# Reading a minibinder interface on a Sporocytophaga ABC transporter

The surface this binder covers is made of two helices and the loop that joins them. It offers a stretch of mostly hydrophobic side chains, edged by basic residues and by the loop's polar groups. The target is an ABC transporter from Sporocytophaga, possibly just one domain of it, and the binder is a helical minibinder of 65 residues.

Target sequence: MLEKDQAHISFEDAVKGIDYKTAGKSETIFPYNIWQLSSHIQFTQKDILEFCTNTKYQEPKWPDDYWPADTEPTIQQWQECLRNFKEDRNSFVNLIKDSSSNLLAPIPNGTGQNLLREAILICDHTAYHTGQIVLLRKLLRIW

Starting binder: QSLSDREILIAAAIVAVIATLIGDSDDPEEREEAIATARRKFDQYFGDAPDAEEQWEEPRRRYLQ

This is the structural model for those sequences.
Amino acid sequence: MLEKDQAHISFEDAVKGIDYKTAGKSETIFPYNIWQLSSHIQFTQKDILEFCTNTKYQEPKWPDDYWPADTEPTIQQWQECLRNFKEDRNSFVNLIKDSSSNLLAPIPNGTGQNLLREAILICDHTAYHTGQIVLLRKLLRIW
Amino acid sequence: QSLSDREILIAAAIVAVIATLIGDSDDPEEREEAIATARRKFDQYFGDAPDAEEQWEEPRRRYLQ
Repeated sequence: MLEKDQAHISFEDAVKGIDYKTAGKSETIFPYNIWQLSSHIQFTQKDILEFCTNTKYQEPKWPDDYWPADTEPTIQQWQECLRNFKEDRNSFVNLIKDSSSNLLAPIPNGTGQNLLREAILICDHTAYHTGQIVLLRKLLRIW
Repeated sequence: QSLSDREILIAAAIVAVIATLIGDSDDPEEREEAIATARRKFDQYFGDAPDAEEQWEEPRRRYLQ
């Protein structure tokens, strides 16, 4: 029946079944809602992918570019966030799978970072904020 | 030359991130793809080491069962 304990919940599992209205709900003690955390996860993954692949990469402006301006999403914003996360994950996975890629070679946009390091960063950052999403759902009594 | 402690950690990191990014599913085909990808990347760096099979097997078992 249950094949995994909850220690290995993916981002997509953590937001499964959440609509845009629920994503915009706030818990009074915690400064972010599910939408804000999800948007931040998606943006950060895209930023890392661009850093790894875009020869015209320009660093976004911390912190404002990394977080959404709106506290509540439209339905289109929510749906687009989920779609873009999936598409960008697939692009990053394809970069890893490419037989010609070198996980240990310096990325041209960086100062010594390699693709392995960026993959670790995606995994670490996504897992950290996914844990916050799961906690928020428990506080909202919707987990 | 056998893998150094640093190379063993790098090998484990490669297997772990591939398991997370590709193999985090109940789909047997995705798990098999993750194993194949992880093995190719491991071999790219460490496949010629005399202890390569030993050093591959431990993280494969831990992360990719």

At the outset, the binder's first helix lies along the target's helices, while its second meets target Lys97 and the loop from Asp98 to Leu104. Each candidate is made from the best design so far, the incumbent, and compared with it. Changes always refer to binder residues. All structures here are computed, so every effect on binding is a prediction rather than a measurement.

## 1. Ile10Leu/Glu33Asp

With Ile10Leu/Glu33Asp, computed binding stays about level. Leucine in the first helix rests against target Leu104 as isoleucine does, and the shorter aspartate in the second helix keeps the salt bridge to target Lys97. Binder Ala13 and Ile18 lose their contacts with target Leu116 and Ile96, at no evident net cost. The starting design remains the incumbent.

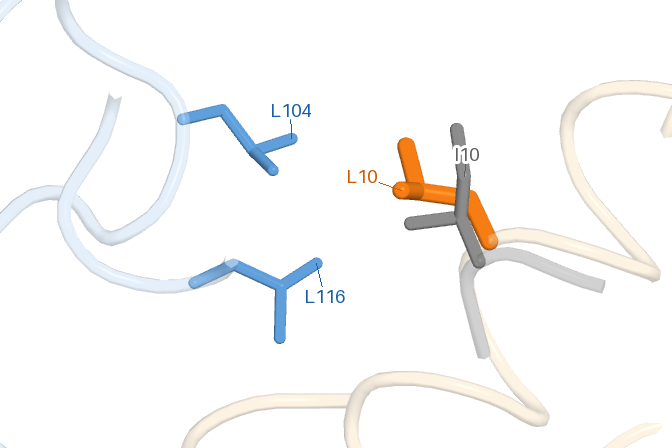
Ile10Leu near target Leu104 and Leu116, with the old side chain in gray, the new one in orange and target residues in blue. These views use one predicted model apiece and draw its polar contacts as dashes; the text follows the consensus of the predictions, so the two can differ.

## 2. Ile14Phe/Asp26Glu

Ile14Phe/Asp26Glu comes out far behind in the prediction, with no reliable placement on the target. In the incumbent, Ile14 of the first helix sits against target Leu103 and Leu116, whereas loop residue Asp26 only grazes target Lys4. A bulky ring may not fit between those leucines, although the pairing prevents a firm attribution.

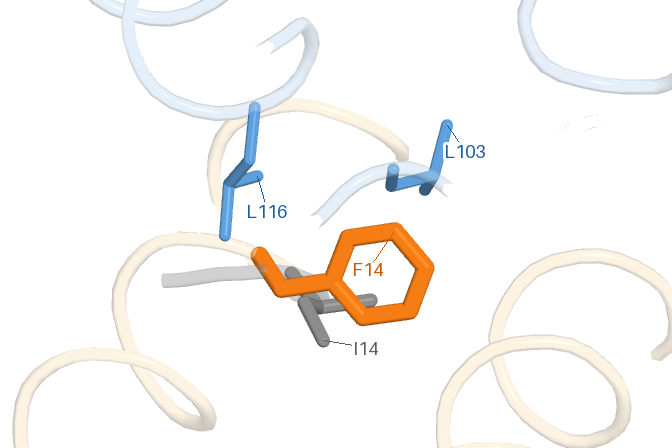
Ile14Phe beside target Leu103 and Leu116.

## 3. Gln65Asn

Gln65Asn is expected to hurt badly, and the modelled complex becomes uncertain. Gln65 is the binder's C-terminal residue and has no lasting contact with the target. The change merely shortens an amide side chain, and the contacts do not explain the result.

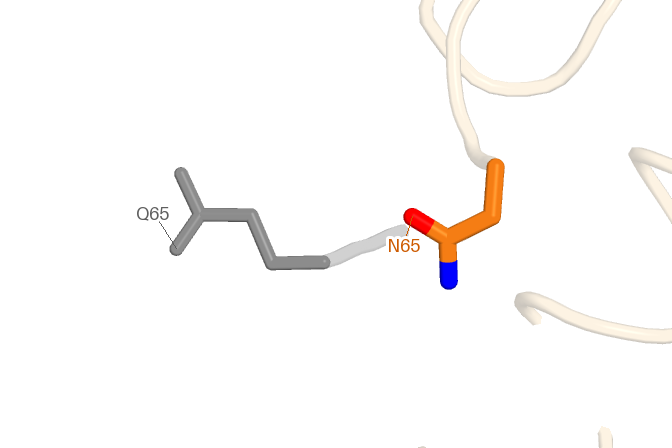
Gln65Asn laid onto the earlier design's pose, with no target residue close enough to draw.

## 4. Leu21Asp

Computed binding drops sharply with Leu21Asp, which yields no dependable pose. Leu21, in the first helix, nestles against target Arg89, Phe92 and Cys123. An arginine neighbour might seem to invite an acid, but leucine's contacts here are nonpolar. Burying a carboxylate probably costs more in lost hydration than the arginine can repay.

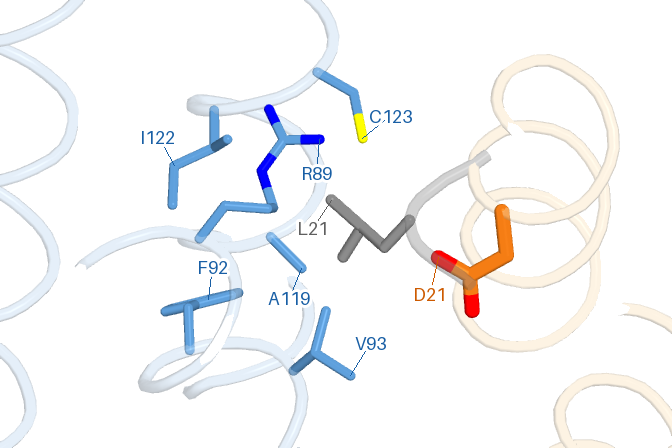
Leu21Asp laid onto the earlier design's pose, among target residues including Arg89, Phe92 and Cys123.

## 5. Glu33Met

Glu33Met leaves the prediction essentially unchanged. Glutamate forms a salt bridge with target Lys97, and methionine packs against that lysine instead. Lysine has a long hydrocarbon stem beneath its charged tip, so either kind of partner can suit it. The salt bridge appears replaceable, and the incumbent stays.

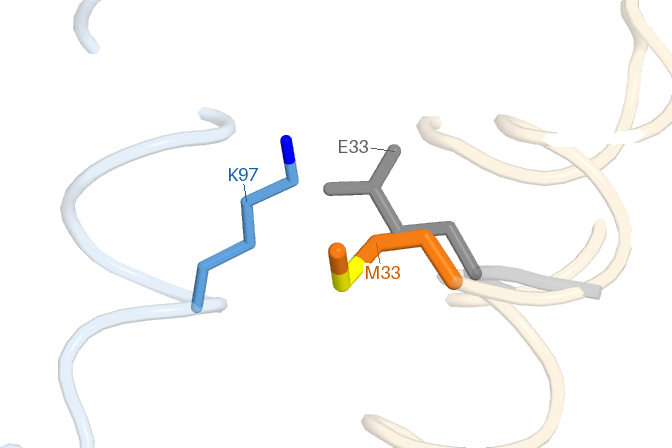
Glu33Met next to target Lys97.

## 6. Asp26Ser

Asp26Ser is expected neither to help nor to hurt appreciably. The loop aspartate brushes target Lys4, while serine has no persistent partner. Such a glancing encounter, probably exposed to water, seems to contribute little even between opposite charges. The change is not kept.

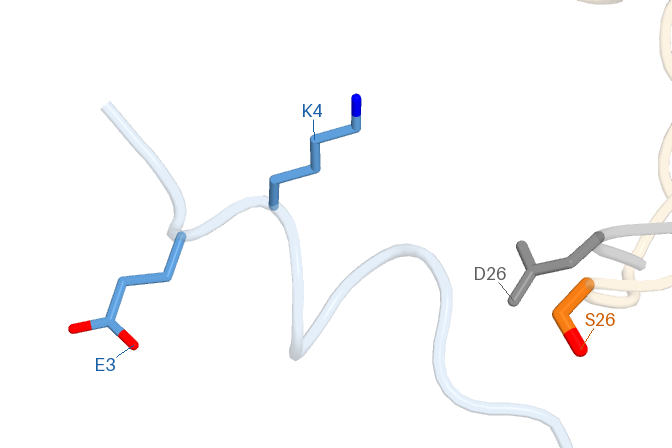
Asp26Ser near target Glu3 and Lys4.

## 7. Leu21Lys

The Leu21Lys candidate falls far behind in the prediction and finds no convincing position on the target. Lysine would bring a positive charge to leucine's place beside target Phe92 and Cys123, close to the likewise positive Arg89. Since aspartate also fares poorly, this site seems to disfavour charge of either sign.

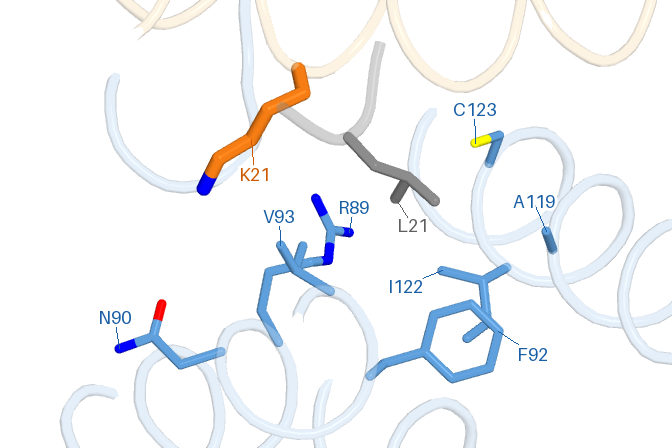
Leu21Lys laid onto the earlier design's pose, with target Arg89, Phe92, Val93 and Cys123 among its neighbours.

## 8. Ile18Leu/Tyr63Phe

For Ile18Leu/Tyr63Phe, computed binding goes down steeply. Ile18 in the first helix packs against target Ile96, which leucine hardly reaches, and binder Ala13 loses target Leu116. Position 63, in the third helix, has no stable target contact with either ring. Looser packing is a possible cause, but candidate 1 sheds the same contacts without a penalty, so an indirect effect of losing the tyrosine hydroxyl remains open.

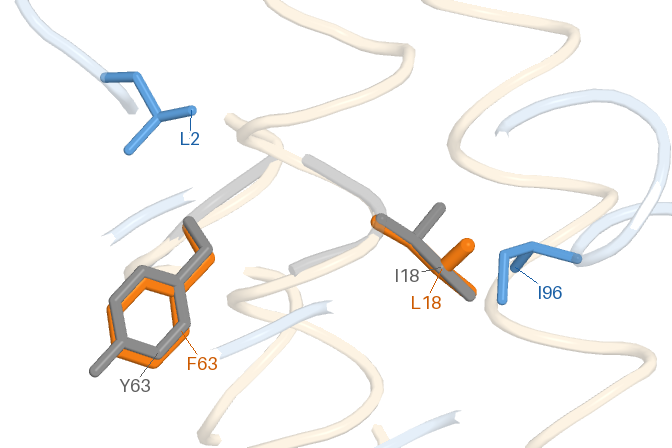
Ile18Leu/Tyr63Phe, shown with target Leu2 and Ile96.

## 9. Ser25Tyr/Asp26Glu

Ser25Tyr/Asp26Glu comes out behind in the prediction. Both original loop residues skim target Lys4. Afterwards, tyrosine makes only marginal contact with target Asn90, and glutamate lies near target Asp13. Repulsion between those acids may contribute, with little packing from the ring to offset it, though neither change is isolated.

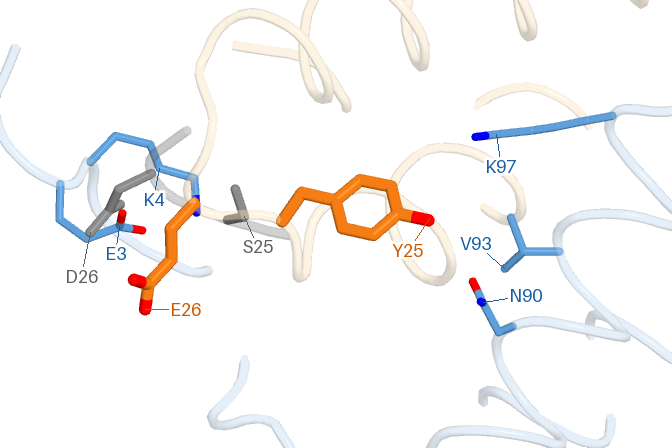
Ser25Tyr/Asp26Glu with target residues including Glu3, Lys4 and Asn90.

## 10. Ile14Asn/Arg40Asn

Ile14Asn/Arg40Asn is expected to hurt a great deal, leaving the binder's placement unresolved. Asparagine puts a polar amide where Ile14 meets target Leu103 and Leu116, whose side chains offer no hydrogen bonds. Arg40, in the second helix, has only a faint contact with target Lys97 to lose. Position 14 is therefore the likelier cause, though not a proven one.

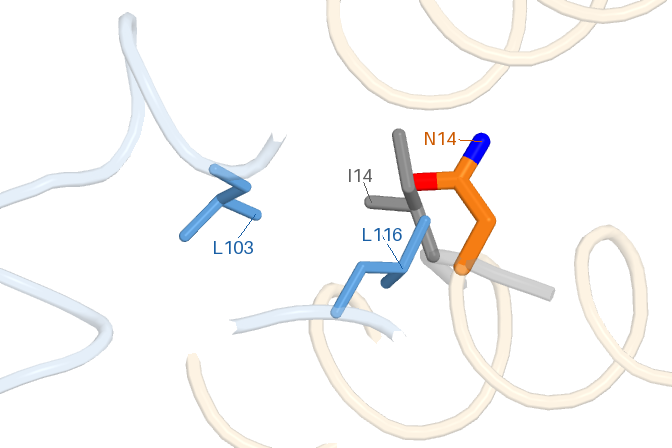
Ile14Asn beside target Leu103 and Leu116.

## 11. Leu21Ile

Leu21Ile sends computed binding far down. Isoleucine retains target Phe92 and Cys123, gives up Arg89, and picks up Val93 and Ala119. Elsewhere, binder Ala13 loses target Leu116, while Glu33 and Tyr45 gain packing against target Lys97 and Asn102. These contacts do not readily explain so large a drop. Isoleucine branches closer to the backbone than leucine, so the site may select for shape as well as hydrophobicity.

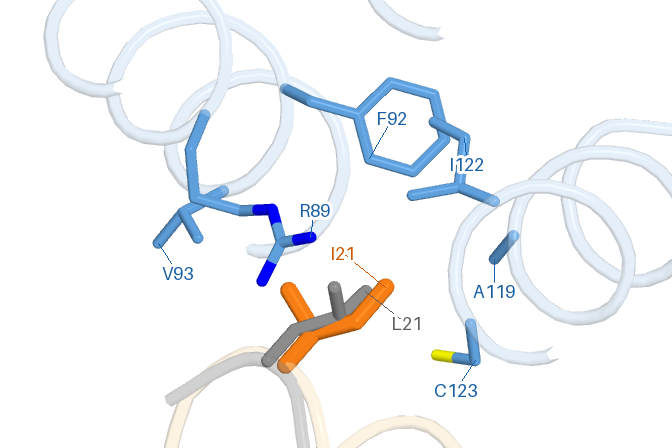
Leu21Ile surrounded by target Arg89, Phe92, Val93, Ala119, Ile122 and Cys123.

## 12. Ala16Arg/Gln44Arg

Ala16Arg/Gln44Arg comes out ahead in the prediction. In the second helix, Arg44 preserves glutamine's hydrogen bond to the backbone of target Ser101 and also lies against Asn102. In the first helix, Arg16 just reaches target Asp124, where alanine has no steady partner. Binder Glu33 and Tyr45 gain packing against target Lys97 and Asn102, although they do so in candidate 11 too.

Arginine's reach may let it cover more of the loop, and attraction to Asp124 may contribute. The credit belongs to the pair, and both changes enter the new incumbent.

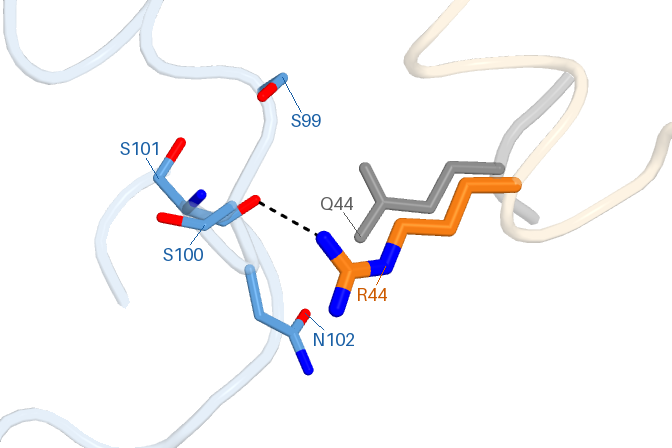
Gln44Arg alongside target Ser99, Ser100, Ser101 and Asn102.

## 13. Ala36Arg

Adding Ala36Arg makes no real difference to computed binding. Neither alanine nor arginine at this second-helix position holds a contact with the target. Extra length and charge seem to offer little without a partner in reach, and the incumbent keeps its alanine.

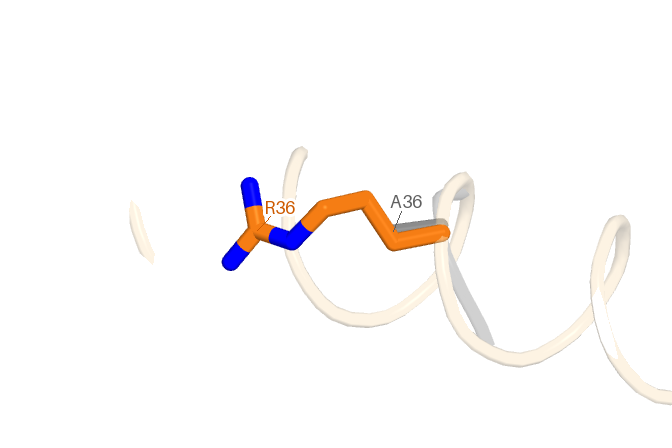
Ala36Arg, with no target residue near enough to be drawn.

## 14. Tyr45Leu

With Tyr45Leu, computed binding goes down heavily and no trustworthy pose emerges. Tyr45, in the second helix, hydrogen-bonds to target Asn102 and the backbone of Leu103, and packs against Asn102 and Leu104. Leucine has neither the hydroxyl nor the broad ring. The loop probably favours this combination of polar and nonpolar character, though one substitution cannot separate the two.

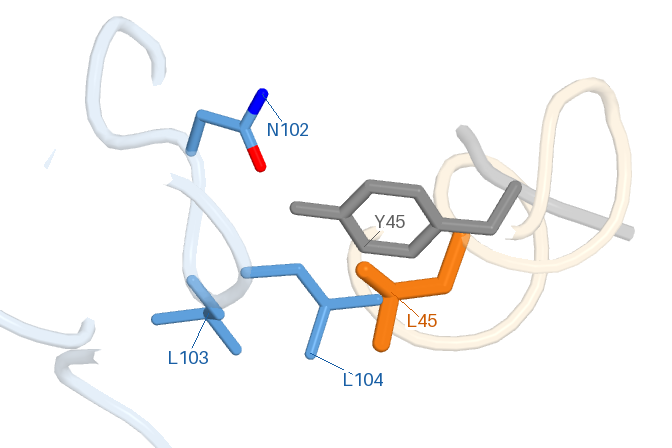
Tyr45Leu beside target Asn102, Leu103 and Leu104.

## 15. Asp24Asn/Arg62Phe

Asp24Asn/Arg62Phe lands well behind the incumbent in the prediction, a large loss. Loop residue Asp24 hydrogen-bonds to target His8 and rests against it, whereas asparagine only grazes His8 and Ser10. In the third helix, Phe62 brushes target Leu2, where arginine has no regular contact. Binder Ile18, Leu21 and Tyr45 also lose packing against target Ile96, Arg89 and Asn102, respectively. The interface seems to loosen broadly, and either change could be responsible.

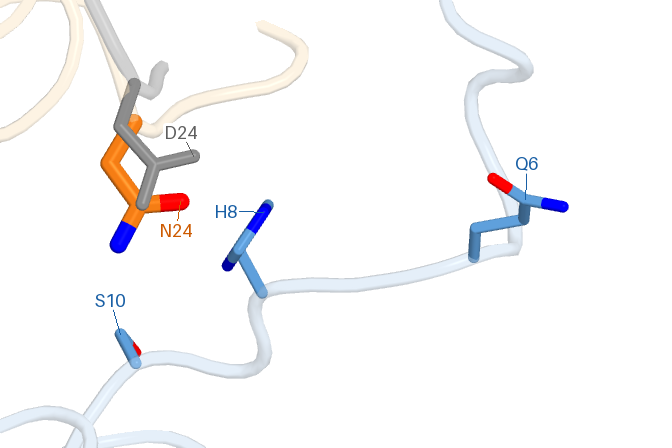
Asp24Asn near target Gln6, His8 and Ser10.

## 16. Ile14Val/Glu33Lys

The prediction puts Ile14Val/Glu33Lys far behind, without a credible docked arrangement. Valine offers less hydrocarbon to target Leu103 and Leu116, and lysine replaces the salt-bridge partner of target Lys97 with a like charge. A cavity, repulsion or both could explain the result. Tolerance of aspartate and methionine at position 33 need not extend to a reversed charge.

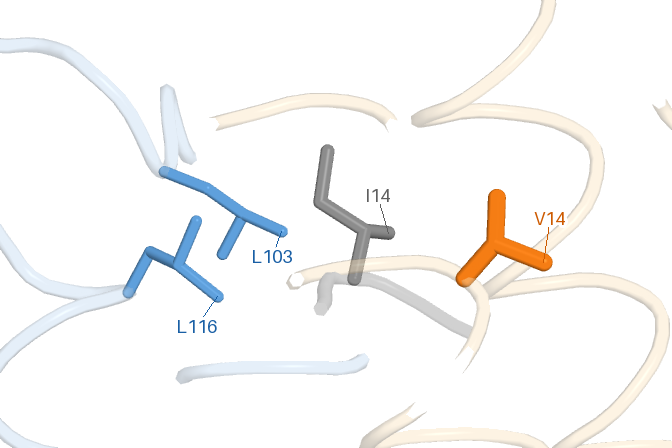
Ile14Val laid onto the earlier design's pose, beside target Leu103 and Leu116.

## 17. Thr37Val

Computed binding goes up with Thr37Val. Both residues pack against target Lys97 from the second helix and are similar in shape, but valine has a methyl in place of threonine's hydroxyl. That plausibly suits the lysine's hydrocarbon stem better, and may also favour the helix. Binder Tyr45 meanwhile trades packing against target Asn102 for Leu103. This candidate becomes the incumbent, retaining Arg16 and Arg44.

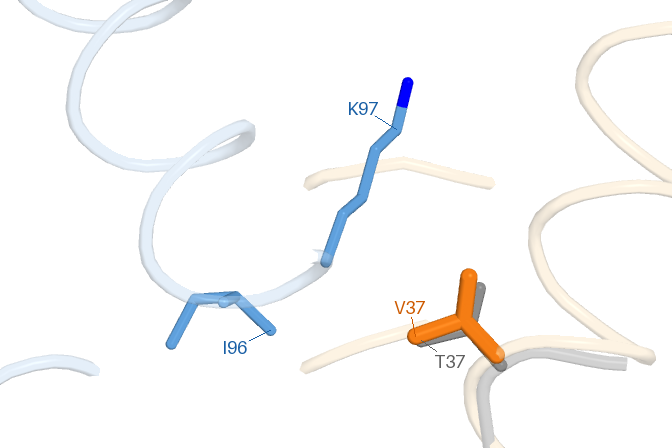
Thr37Val next to target Ile96 and Lys97.

## 18. Ile18Met/Ile22Glu

Ile18Met/Ile22Glu is expected to hurt severely, and the model cannot place the binder with confidence. In the incumbent's first helix, Ile18 meets target Ile96, and Ile22 meets Val93 and Lys97. Glutamate could in principle pair with the lysine, but it would also bring charge against the valine, while methionine is more flexible than isoleucine. Either could disturb the packing.

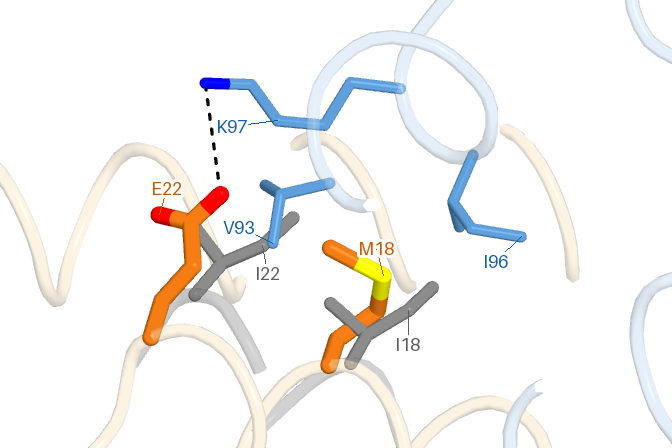
Ile18Met/Ile22Glu facing target Val93, Ile96 and Lys97.

## 19. Ala13Gly/Lys41Met

Ala13Gly/Lys41Met brings a large fall in computed binding and no well-defined complex. Lys41, in the second helix, hydrogen-bonds to the backbone of target Ile96, Asp98 and Ser101 and to the Ser101 side chain, and packs against Leu103. Methionine lacks the ammonium group that donates those bonds. Glycine removes the methyl touching target Leu116 and may weaken the first helix. Losing the lysine's network looks costly, but its share is not isolated.

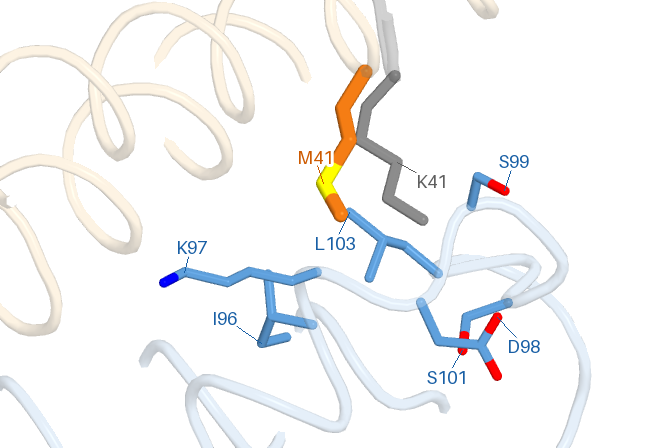
Lys41Met with target residues including Ile96, Asp98, Ser101 and Leu103.

## What this target wants from a binder

The best design is candidate 17, carrying Ala16Arg/Thr37Val/Gln44Arg. It comes out far ahead of the start in the prediction, with a confidently modelled interface.

Final binder: QSLSDREILIAAAIVRVIATLIGDSDDPEEREEAIAVARRKFDRYFGDAPDAEEQWEEPRRRYLQ

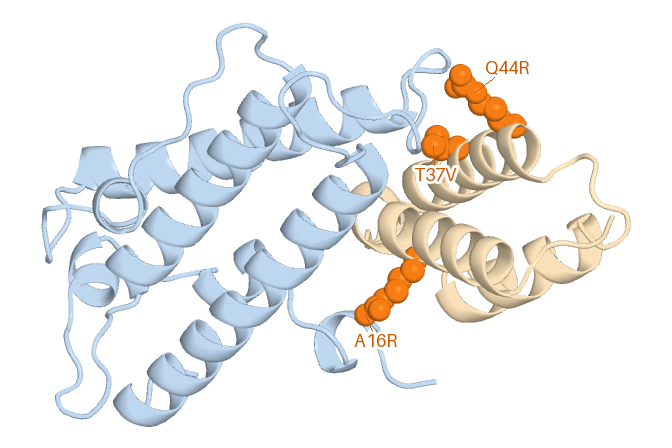
The whole final complex, with the target in pale blue, the binder in pale orange and side chains that differ from the start as orange spheres.

The predictions favour a closely fitting nonpolar face on the binder's first helix, formed by Ile10, Ala13, Ile14, Val17, Ile18, Thr20, Leu21 and Ile22. The clearest preference is for leucine at position 21, against target Arg89, Phe92 and Cys123, where even isoleucine fares poorly. Isoleucine also looks safest at positions 14, 18 and 22, although that evidence comes from paired changes.

On the second helix, the predictions favour hydrogen-bond donors that reach the target loop: Tyr45, probably Lys41, and Arg44, whose benefit is seen only together with Arg16. Target Lys97 is best met with nonpolar valine at position 37, while position 33 accepts an acid or methionine. The same lysine's backbone takes a hydrogen bond from binder Arg40 in the final model.

The predictions argue against putting charge into the hydrophobic face, reshaping its side chains, or removing the groups that bond to the loop. More tentatively, they discourage like charges near target Lys97 or Asp13, and the loss of binder Asp24. Positions 26 and 36 tolerate serine and arginine, respectively, but the result for Gln65Asn shows that a residue without target contacts is not automatically free to change.